Nanobody designs against a DUF3298 domain-containing protein from Flavobacteriales

Target sequence: MKKIILILSVISTLVLSCNKTGSMQETDAEKTTKTTAEPQPFTVDSLSVNDSTKINPKITVAFKSKILIFPTLKDKPLLDSIYSIENIRLDHYDSKSLLSALKKKQENYFKENKEVANDIPMDYEQTWSENSDMKVFSQENDLLTIKYTGDGFTGGAHGYYYEYYKVFDLKNKKTMQLADVLVAPESDIWKRALWDNFIKNDSGKGQAEMLLVKEISPNDNFYFDRNNLYFLYNQYEIAAYAAGPILIKIPISDVKVMLKPEFKERMGIK

Starting nanobody, numbered sequentially like the target rather than by an antibody scheme: QVQLQESGGGLVQAGGSLRLSCAASGSTDNIKGMGWYRQAPGKQREFVAISYSVATDYAGSVKGRFTISRDNAKNTVYLQMNSLEPEDTAVYYCNVQKPISEYWGQGTQVTVSA

Co-folded model of the target and the binder:
Amino acid sequence: MKKIILILSVISTLVLSCNKTGSMQETDAEKTTKTTAEPQPFTVDSLSVNDSTKINPKITVAFKSKILIFPTLKDKPLLDSIYSIENIRLDHYDSKSLLSALKKKQENYFKENKEVANDIPMDYEQTWSENSDMKVFSQENDLLTIKYTGDGFTGGAHGYYYEYYKVFDLKNKKTMQLADVLVAPESDIWKRALWDNFIKNDSGKGQAEMLLVKEISPNDNFYFDRNNLYFLYNQYEIAAYAAGPILIKIPISDVKVMLKPEFKERMGIK
Amino acid sequence: QVQLQESGGGLVQAGGSLRLSCAASGSTDNIKGMGWYRQAPGKQREFVAISYSVATDYAGSVKGRFTISRDNAKNTVYLQMNSLEPEDTAVYYCNVQKPISEYWGQGTQVTVSA
């Protein structure tokens, strides 16, 4: 796994200074300009809240969440997409506004669970919790991949867990969709590739016995690198809860002719 | 901010049938899964059935007797319960799953008499 540490080098002046090939230092008037794709330091900060409260004698509710801040990213539609899975939508995504939104989510979580807890007699102590994390998974070729994870437990038979990925094209200011990567995403070719790679990846794990579906289609929970496509299926999405999340890795070499030409060019494939 | 309202519970003799429904309202965009859990007195909630995207799953104890179905246009999930047994007696709770959150209804009582 490529280390997030490389991406979290928020003091990475290497990027700030890394336009050394910069397009050939064309004129003195252009020495300080960055109009020729010169790297800017892409800094990422974070905010977190972590609090709990006893809402009655038997139940403590806890809410922990970390979200990212992107000081150098200004495109509002892209920021809206980045934070949409967190159910945060703001006019401005500065640290004060983001912290306020995160605290409001926490307050609502406590309020809603206090109302639910009033109707439930309990004969033992419990902690109900919601935990979430947002991190830079990777950044290459002006493509930012963000991983969103979380879990929770509200007195049920089991907790829940989720893992989501989104890939953001910082150059074209858009969220990458299946159609930007795959030729004919609904094709049986992709269903076959997913099935075959699921079976190959499942050797010894026993997830195949827990499938709830007869075929696997590409979902919108995907990411990629130069060597592989990755599709993550959360619990219940294609298999029973006990199977856990299912990650299907497809080697790009196996599906190269079914990738969009623009995607292959962007990733330096071929 | 999803509100769930269950209905359809009641008293039935063993071998009988009931149909539960649960309607979701409020922020109902992007619902991924809708399902049913149940809780007998003094016990924790247990899984009964779920409809999640294109997949459906059941607890082993109800498989073949219960059928979950879903009307996505109305954000409503149903549980058809056939061949009911006294062990099915419980409060039945609707559960809705969005990408990063879940929501619970207030429950509907099902009582199966011998």
């Amino acid at each position: 796994m490529k280390k997030i540490i490389l991406i979290l080098s928020v003091i990475s002046t290497l990027v700030l200074s890394c336009n050394k090939t910069g397009s050939m230092q064309e004129t003195d008037a252009e020495k300080t300009t960055k109009t020729t794709a010169e790297p800017q330091p892409f800094t990422v900060d974070s905010l977190s809240v972590n609090d709990s409260t006893k809402i009655n004698p038997k139940i403590t509710v806890a809410f922990k969440s970390k979200i990212l801040i992107f000081p150098t990213l200004k495109d509002k539609p892209l920021l809206d997409s980045i934070y949409s899975i967190e159910n945060i939508r703001l006019d401005h995504y500065d640290s004060k506004s983001l912290l306020s939104a995160l605290k409001k989510k926490q307050e609502n979580y406590f309020k809603e669970n206090k109302e639910v807890a009033n109707d439930i007699p309990m004969d033992y102590e419990q902690t109900w919790s919601e935990n979430s994390d947002m991190k830079v998974f990777s950044q290459e070729n002006d493509l930012l991949t963000i991983k969103y994870t979380g879990d929770g437990f509200t007195g049920g038979a089991h907790g829940y867990y989720y893992e989501y990925y989104k890939v953001f094209d910082l150059k074209n200011k858009k969220t990458m969709q299946l159609a930007d990567v795959l030729v004919a995403p609904e094709s049986d070719i992709w269903k076959r590739a997913l099935w075959d790679n699921f079976i190959k990846n499942d050797s010894g794990k026993g997830q195949a016995e827990m499938l709830l579906v007869k075929e696997i289609s590409p979902n919108d929970n995907f990411y990629f690198d130069r060597n592989n496509l990755y599709f993550l299926y959360n619990q219940y999405e294609i298999a029973a809860y006990a199977a856990g999340p299912i990650l299907i890795k497809i080697p790009i070499s196996d599906v190269k002719v079914m990738l969009k030409p623009e995607f292959k060019e962007r990733m330096g494939i071929k | 901010q999803v509100q769930l309202q269950e209905s359809g519970g009641g008293l039935v003799q063993a071998g009988g049938s009931l149909r539960l429904s649960c309607a979701a309202s409020g922020s109902t965009d992007n619902i991924k899964g809708m399902g049913w859990y149940r809780q007998a007195p003094g016990k924790q909630r247990e899984f009964v059935a779920i409809s999640y995207s294109v997949a459906t799953d059941y607890a082993g104890s109800v498989k073949g007797r219960f059928t979950i179905s879903r009307d996505n246009a109305k954000n409503t999930v149903y549980l058809q319960m056939n061949s009911l047994e006294p062990e099915d007696t419980a409060v039945y709770y609707c559960n809705v799953q969005k990408p990063i959150s879940e929501y619970w209804g207030q429950g509907t009582q099902v009582t199966v008499s011998a």

Every structure and outcome described here was computed, and none was measured.

The first round examined the binder's I100->N swap in CDR3, and the result was a loss of predicted binding relative to the starting design. I100 had rested against the target's helical I85 and E86 and its strand residue Y162. Asparagine kept the Y162 contact and formed hydrogen bonds to N87 and the backbone of I85, but the binder's neighboring P99 lost its backbone hydrogen bond to target Y164. In this version of the loop, the new polar contacts apparently did not repay the loss of that bond and of isoleucine's nonpolar surface. The starting design remained the incumbent.

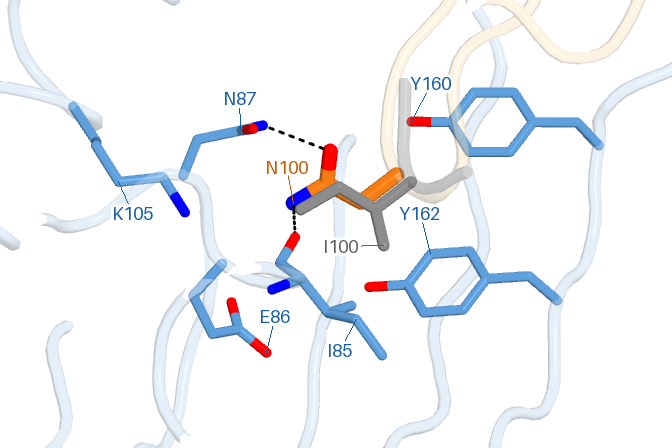
I100->N beside target I85, E86, N87 and Y162, with the old side chain in gray, the new one in orange and target residues in blue. Here and below, any dashes link polar atoms that lie close in one sampled model; the text follows the consensus of the predictions, so the two can differ.

Relative to the incumbent, Y52->S in CDR2 made the nanobody a far poorer binder in the prediction. Y52 had lain against Y236 and E237 in a target loop, and the serine variant could not be placed reliably on the target. Serine has none of tyrosine's broad, flat surface, so a reasonable inference was that the ring helped seat CDR2. The swap was dropped.

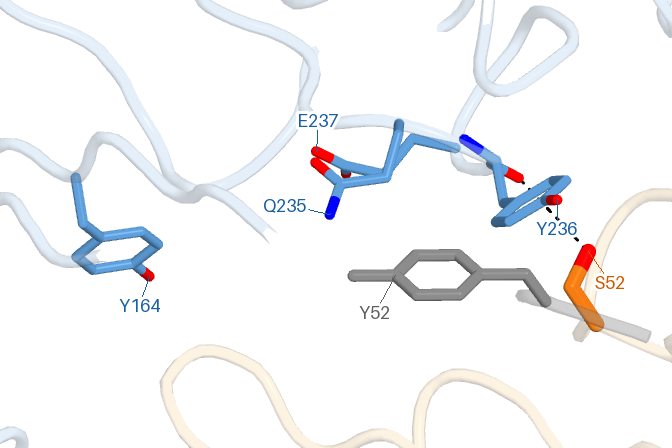
Y52->S with target Y164, Q235, Y236 and E237.

The predicted effect of A55->E, also in CDR2, was strongly unfavorable. The small methyl group of A55 had touched the target's L212, while the variant had no dependable binding geometry from which to read contacts. Glutamate would bring bulk and a negative charge up to a nonpolar side chain, with the target's acidic E237 nearby, and either could have been the trouble. Alanine stayed.

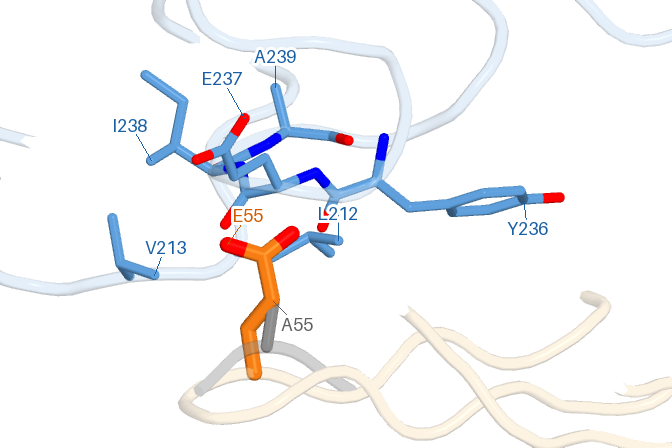
A55->E laid onto the earlier design's pose, near target L212, V213, Y236 and E237.

Incorporating Y52->Q, A55->M and P99->W together was predicted to reduce affinity sharply. In the incumbent, Y52 met the target's Y236 and E237, A55 met L212, and P99 both touched Y164 and hydrogen-bonded to it through the backbone. The variant's position on the target was uncertain. Losing the ring at 52 echoed the serine result, but methionine and tryptophan also added bulk where compact residues had fitted, so no single swap could be blamed. None was kept.

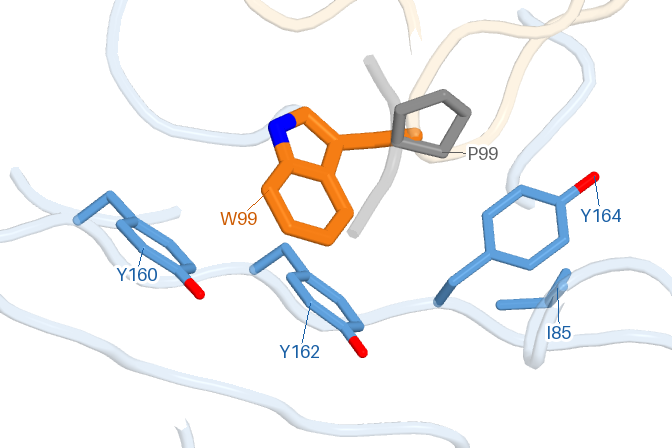
P99->W with target I85, Y160, Y162 and Y164.

With A55->S, D57->F and P99->L, the modelled interaction lost much of its strength against the incumbent. The binder's A55 and D57 had both leaned on target L212, and P99 on Y164. Again no trustworthy complex emerged. The two CDR2 swaps changed both the size and the polarity of the surface facing L212, while leucine removed proline's restraint on CDR3. Their effects could not be separated, and the incumbent stood.

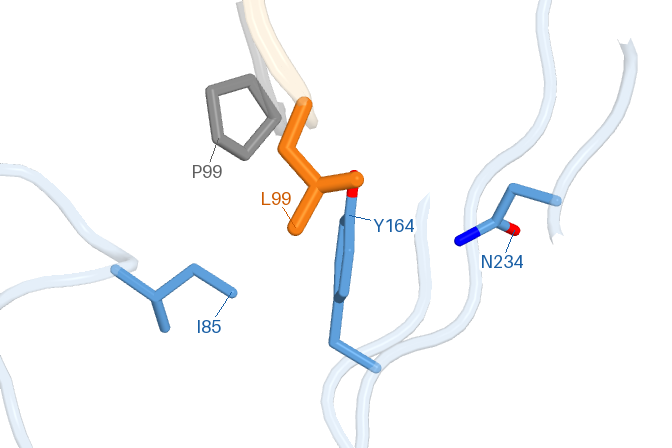
P99->L laid onto the earlier design's pose, near target I85, Y164 and N234.

The next round examined Q97->R in CDR3, and the result was a gain in predicted binding over the incumbent. Glutamine had only grazed the target's Y236, whereas arginine made firm contact with it. Arginine's longer chain and flat, positively charged tip suit the face of an aromatic ring, which plausibly accounted for the gain. The R97 variant became the incumbent.

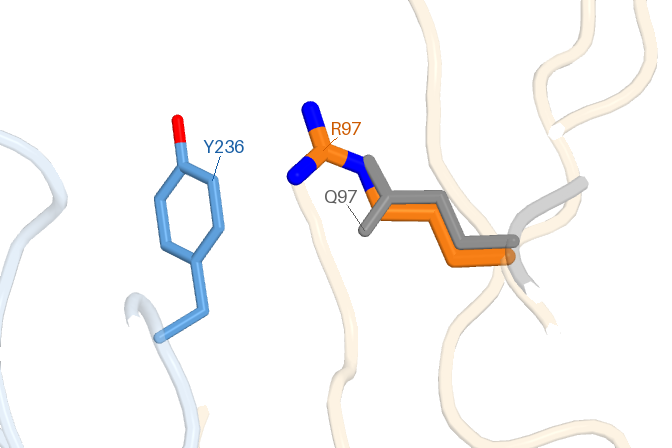
Q97->R beside target Y236.

Relative to that design, R97->L, P99->V and I100->L together made a much poorer predicted binder. Leucine at 97 gave up the contact with target Y236 and scarcely reached Y160. V99 touched I85 and Y164 but lacked the backbone hydrogen bond that proline had made, and L100 kept I85 and Y162 while trading E86 for Y148. The binder's framework Y37 also came away from target A157. Undoing the useful arginine was a likely contributor, though it was not isolated here. All three swaps were discarded.

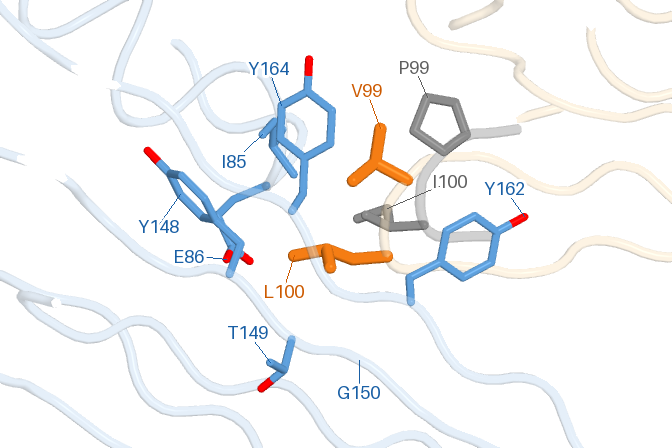
I100->L and P99->V with target I85, E86, Y148, Y162 and Y164.

The predicted effect of combining S53->K, P99->L and I100->N was favorable. In CDR2, S53 had made no lasting contact, while lysine reached the target's E237 and formed a salt bridge. L99 gave up proline's backbone hydrogen bond but spread across target I85, Y162 and Y164, a patch well suited to a larger nonpolar side chain. N100 stayed against Y162 and hydrogen-bonded to the backbone of I85 and, through its own backbone, to Y160. The binder's E102 also gained a hydrogen bond to the backbone of target T154.

I100->N had lost ground alone, and P99->L had been part of a losing set, so their surroundings seemed to matter. Leucine may have supplied the nonpolar contact that asparagine gave up, or the salt bridge may have carried the gain, and the round could not distinguish these readings. All three swaps were carried into the new incumbent.

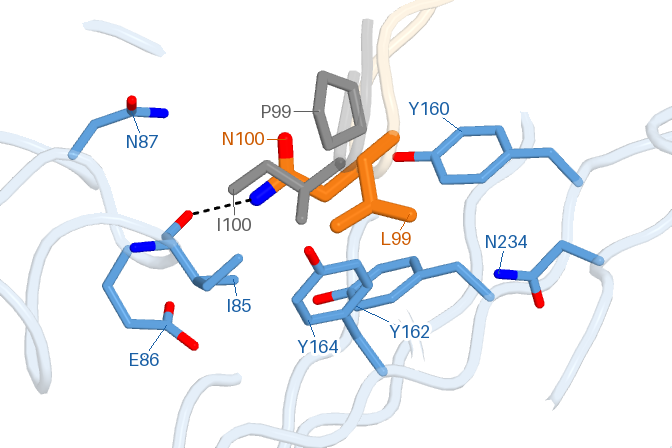
I100->N and P99->L with target I85, N87, Y160, Y162 and Y164.

Incorporating E102->H in CDR3 was predicted to reduce affinity. Glutamate had hydrogen-bonded to both the side chain and the backbone of target T154 while resting on Y160, and histidine kept only the Y160 contact. The binder's N100 also lost its backbone bond to Y160, and framework W104 lost its hydrogen bond to T154 and its contact with G156. The carboxylate, able to accept several hydrogen bonds at once, seemed to hold this stretch of the binder against the target's loop. E102 was retained.

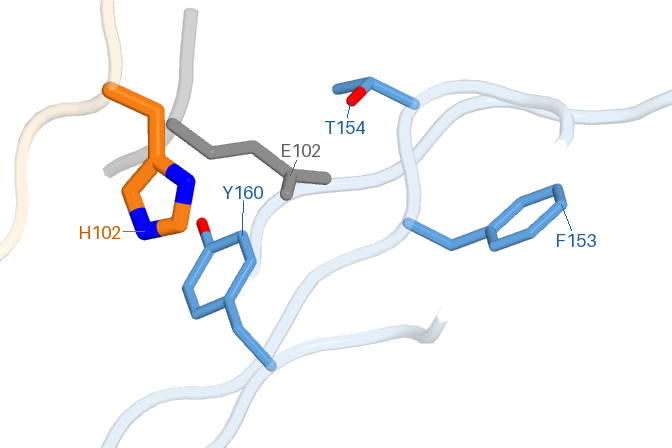
E102->H with target F153, T154 and Y160.

With K32->L in CDR1, the modelled interaction gained strength over the incumbent. Neither lysine nor leucine made sustained contact with the target, so the contacts did not explain the gain. An indirect effect on the binder's loop shape or charge was possible but unproven. L32 was carried forward.

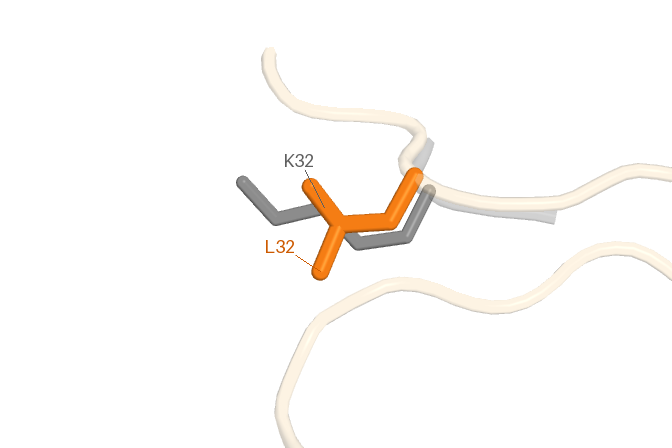
K32->L, with no target residue close enough to be drawn.

Another round examined I50->L and D57->S in CDR2 with N100->R in CDR3, and the result was a large loss of predicted binding. Position 50 still touched target Y236, and position 57 still touched L212 and Y236. R100 preserved asparagine's hydrogen bonds, added others to S132 and Y162, and formed a salt bridge with E86. However, it also brought its positive charge close to the target's K105, and the binder's R97, which in the incumbent lay against Y160, lost that contact. Charge repulsion and the displaced R97 may have outweighed the additions, or the CDR2 swaps may have fitted less well. A richer set of polar contacts was no guarantee of improvement, and the incumbent was kept.

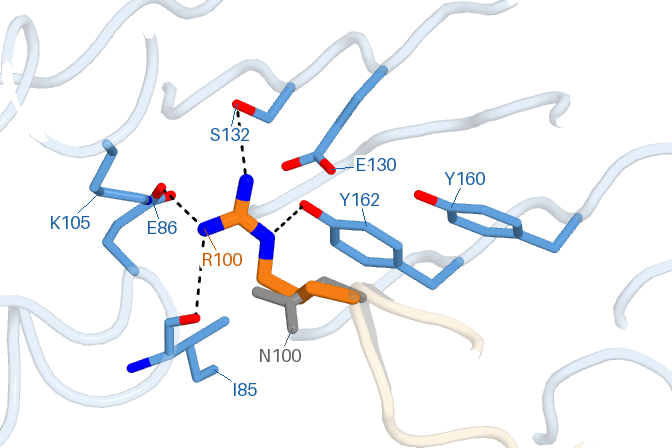
N100->R with target I85, E86, K105, S132, Y160 and Y162.

Relative to the incumbent, I50->V, R97->L and L99->V made the nanobody a far poorer binder in the prediction. V50 still met target Y236, and L97 touched Y236 as well as the Y160 that arginine had contacted. The shorter V99 held on to I85 and Y164 but no longer reached Y162. Elsewhere, the binder's N100 gained a hydrogen bond to target N87, while framework Q44 lost one to Y124. Leucine at 97 and valine at 99 had now appeared together in two heavy losses, suggesting that arginine's charge or a fuller fit at 99 mattered, without showing which. The swaps were set aside.

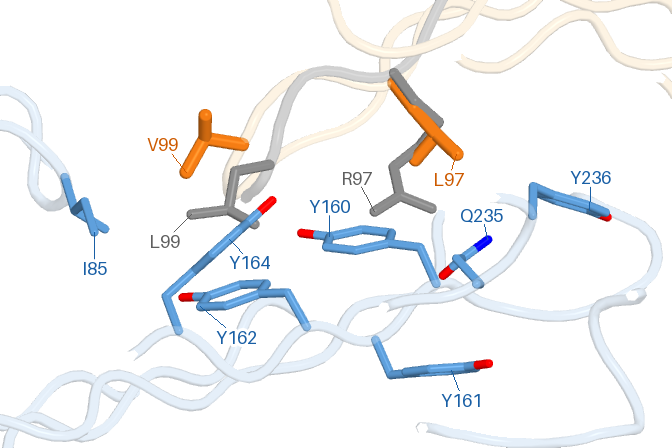
L99->V and R97->L with target I85, Y160, Y162, Y164 and Y236.

The predicted effect of Y52->T, L99->A and S101->T was strongly unfavorable. The binder's Y52 had covered target Y236 and E237, L99 had spanned I85, Y162 and Y164, and S101 had only brushed Y160. No reliable placement was found for the variant. Shrinking substantial side chains in both CDR2 and CDR3 probably removed too much contact surface, although the individual costs were unknown. The incumbent was unchanged.

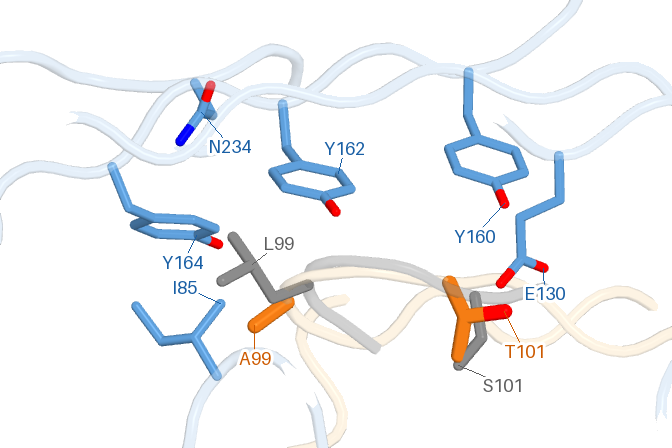
L99->A and S101->T with target I85, Y160, Y162 and Y164.

Incorporating Y52->W was predicted to reduce affinity. Tryptophan kept tyrosine's contacts with target Y236 and E237, but the binder's adjacent K53 lost its contact and salt bridge with E237. The larger ring may have crowded the lysine away from its partner. This loss was milder than the one with serine, consistent with a site that favored an aromatic ring of about tyrosine's size. Y52 stayed.

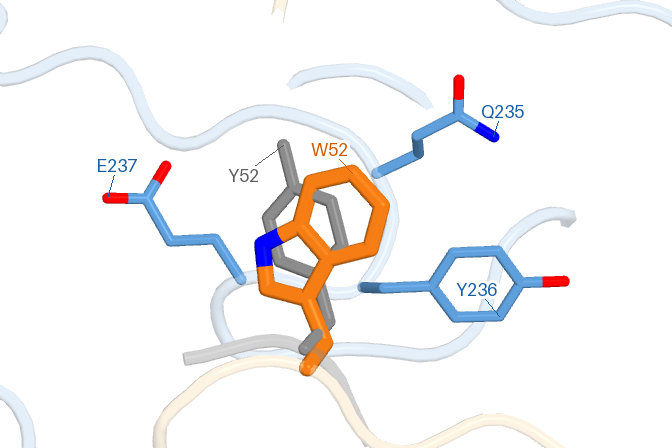
Y52->W with target Q235, Y236 and E237.

The best design overall carried K32->L, S53->K, Q97->R, P99->L and I100->N. It was predicted to bind far better than the starting nanobody, and its interface was modelled with confidence.

Final sequence: QVQLQESGGGLVQAGGSLRLSCAASGSTDNILGMGWYRQAPGKQREFVAISYKVATDYAGSVKGRFTISRDNAKNTVYLQMNSLEPEDTAVYYCNVRKLNSEYWGQGTQVTVSA

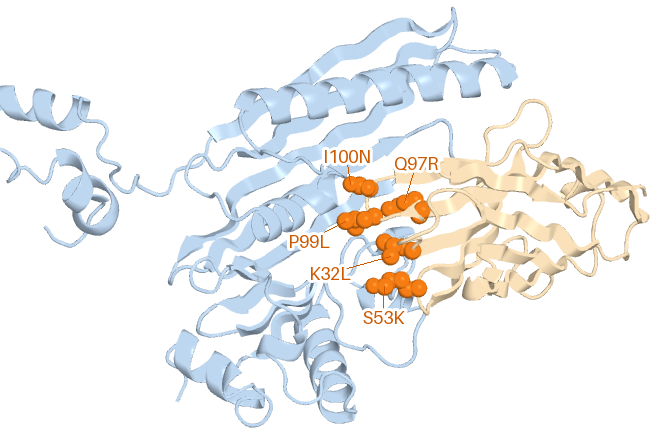
The whole final complex, with the target in pale blue, the binder in pale orange and the side chains that differ from the start as orange spheres.

Around the target's Y236 and E237, the predictions favored tyrosine at binder position 52 and, as part of a combined gain, lysine at 53 to pair with the glutamate. The binder's F47 and I50 also covered Y236, while the small A55 and D57 met L212. Along the target's Y160, Y162 and Y164 and the adjoining I85, they favored arginine's long, charged side chain at 97, a nonpolar residue with leucine's reach at 99, and a hydrogen-bonding asparagine at 100, which succeeded only alongside L99 and K53. Glutamate at 102 was preferred for its hydrogen bonding to target T154. The framework supported these contacts, with W104 on T154 and G156, Y37 on A157, Q44 on Y124 and Q1 on E112. Leucine at 32 was favored without any steady target contact.

The predictions argued most directly against serine or tryptophan at binder position 52, glutamate at 55 and histidine at 102. With less certainty, because the swaps came in groups, they also argued against leucine at 97, valine or alanine at 99, and an arginine at 100 that approached the target's K105.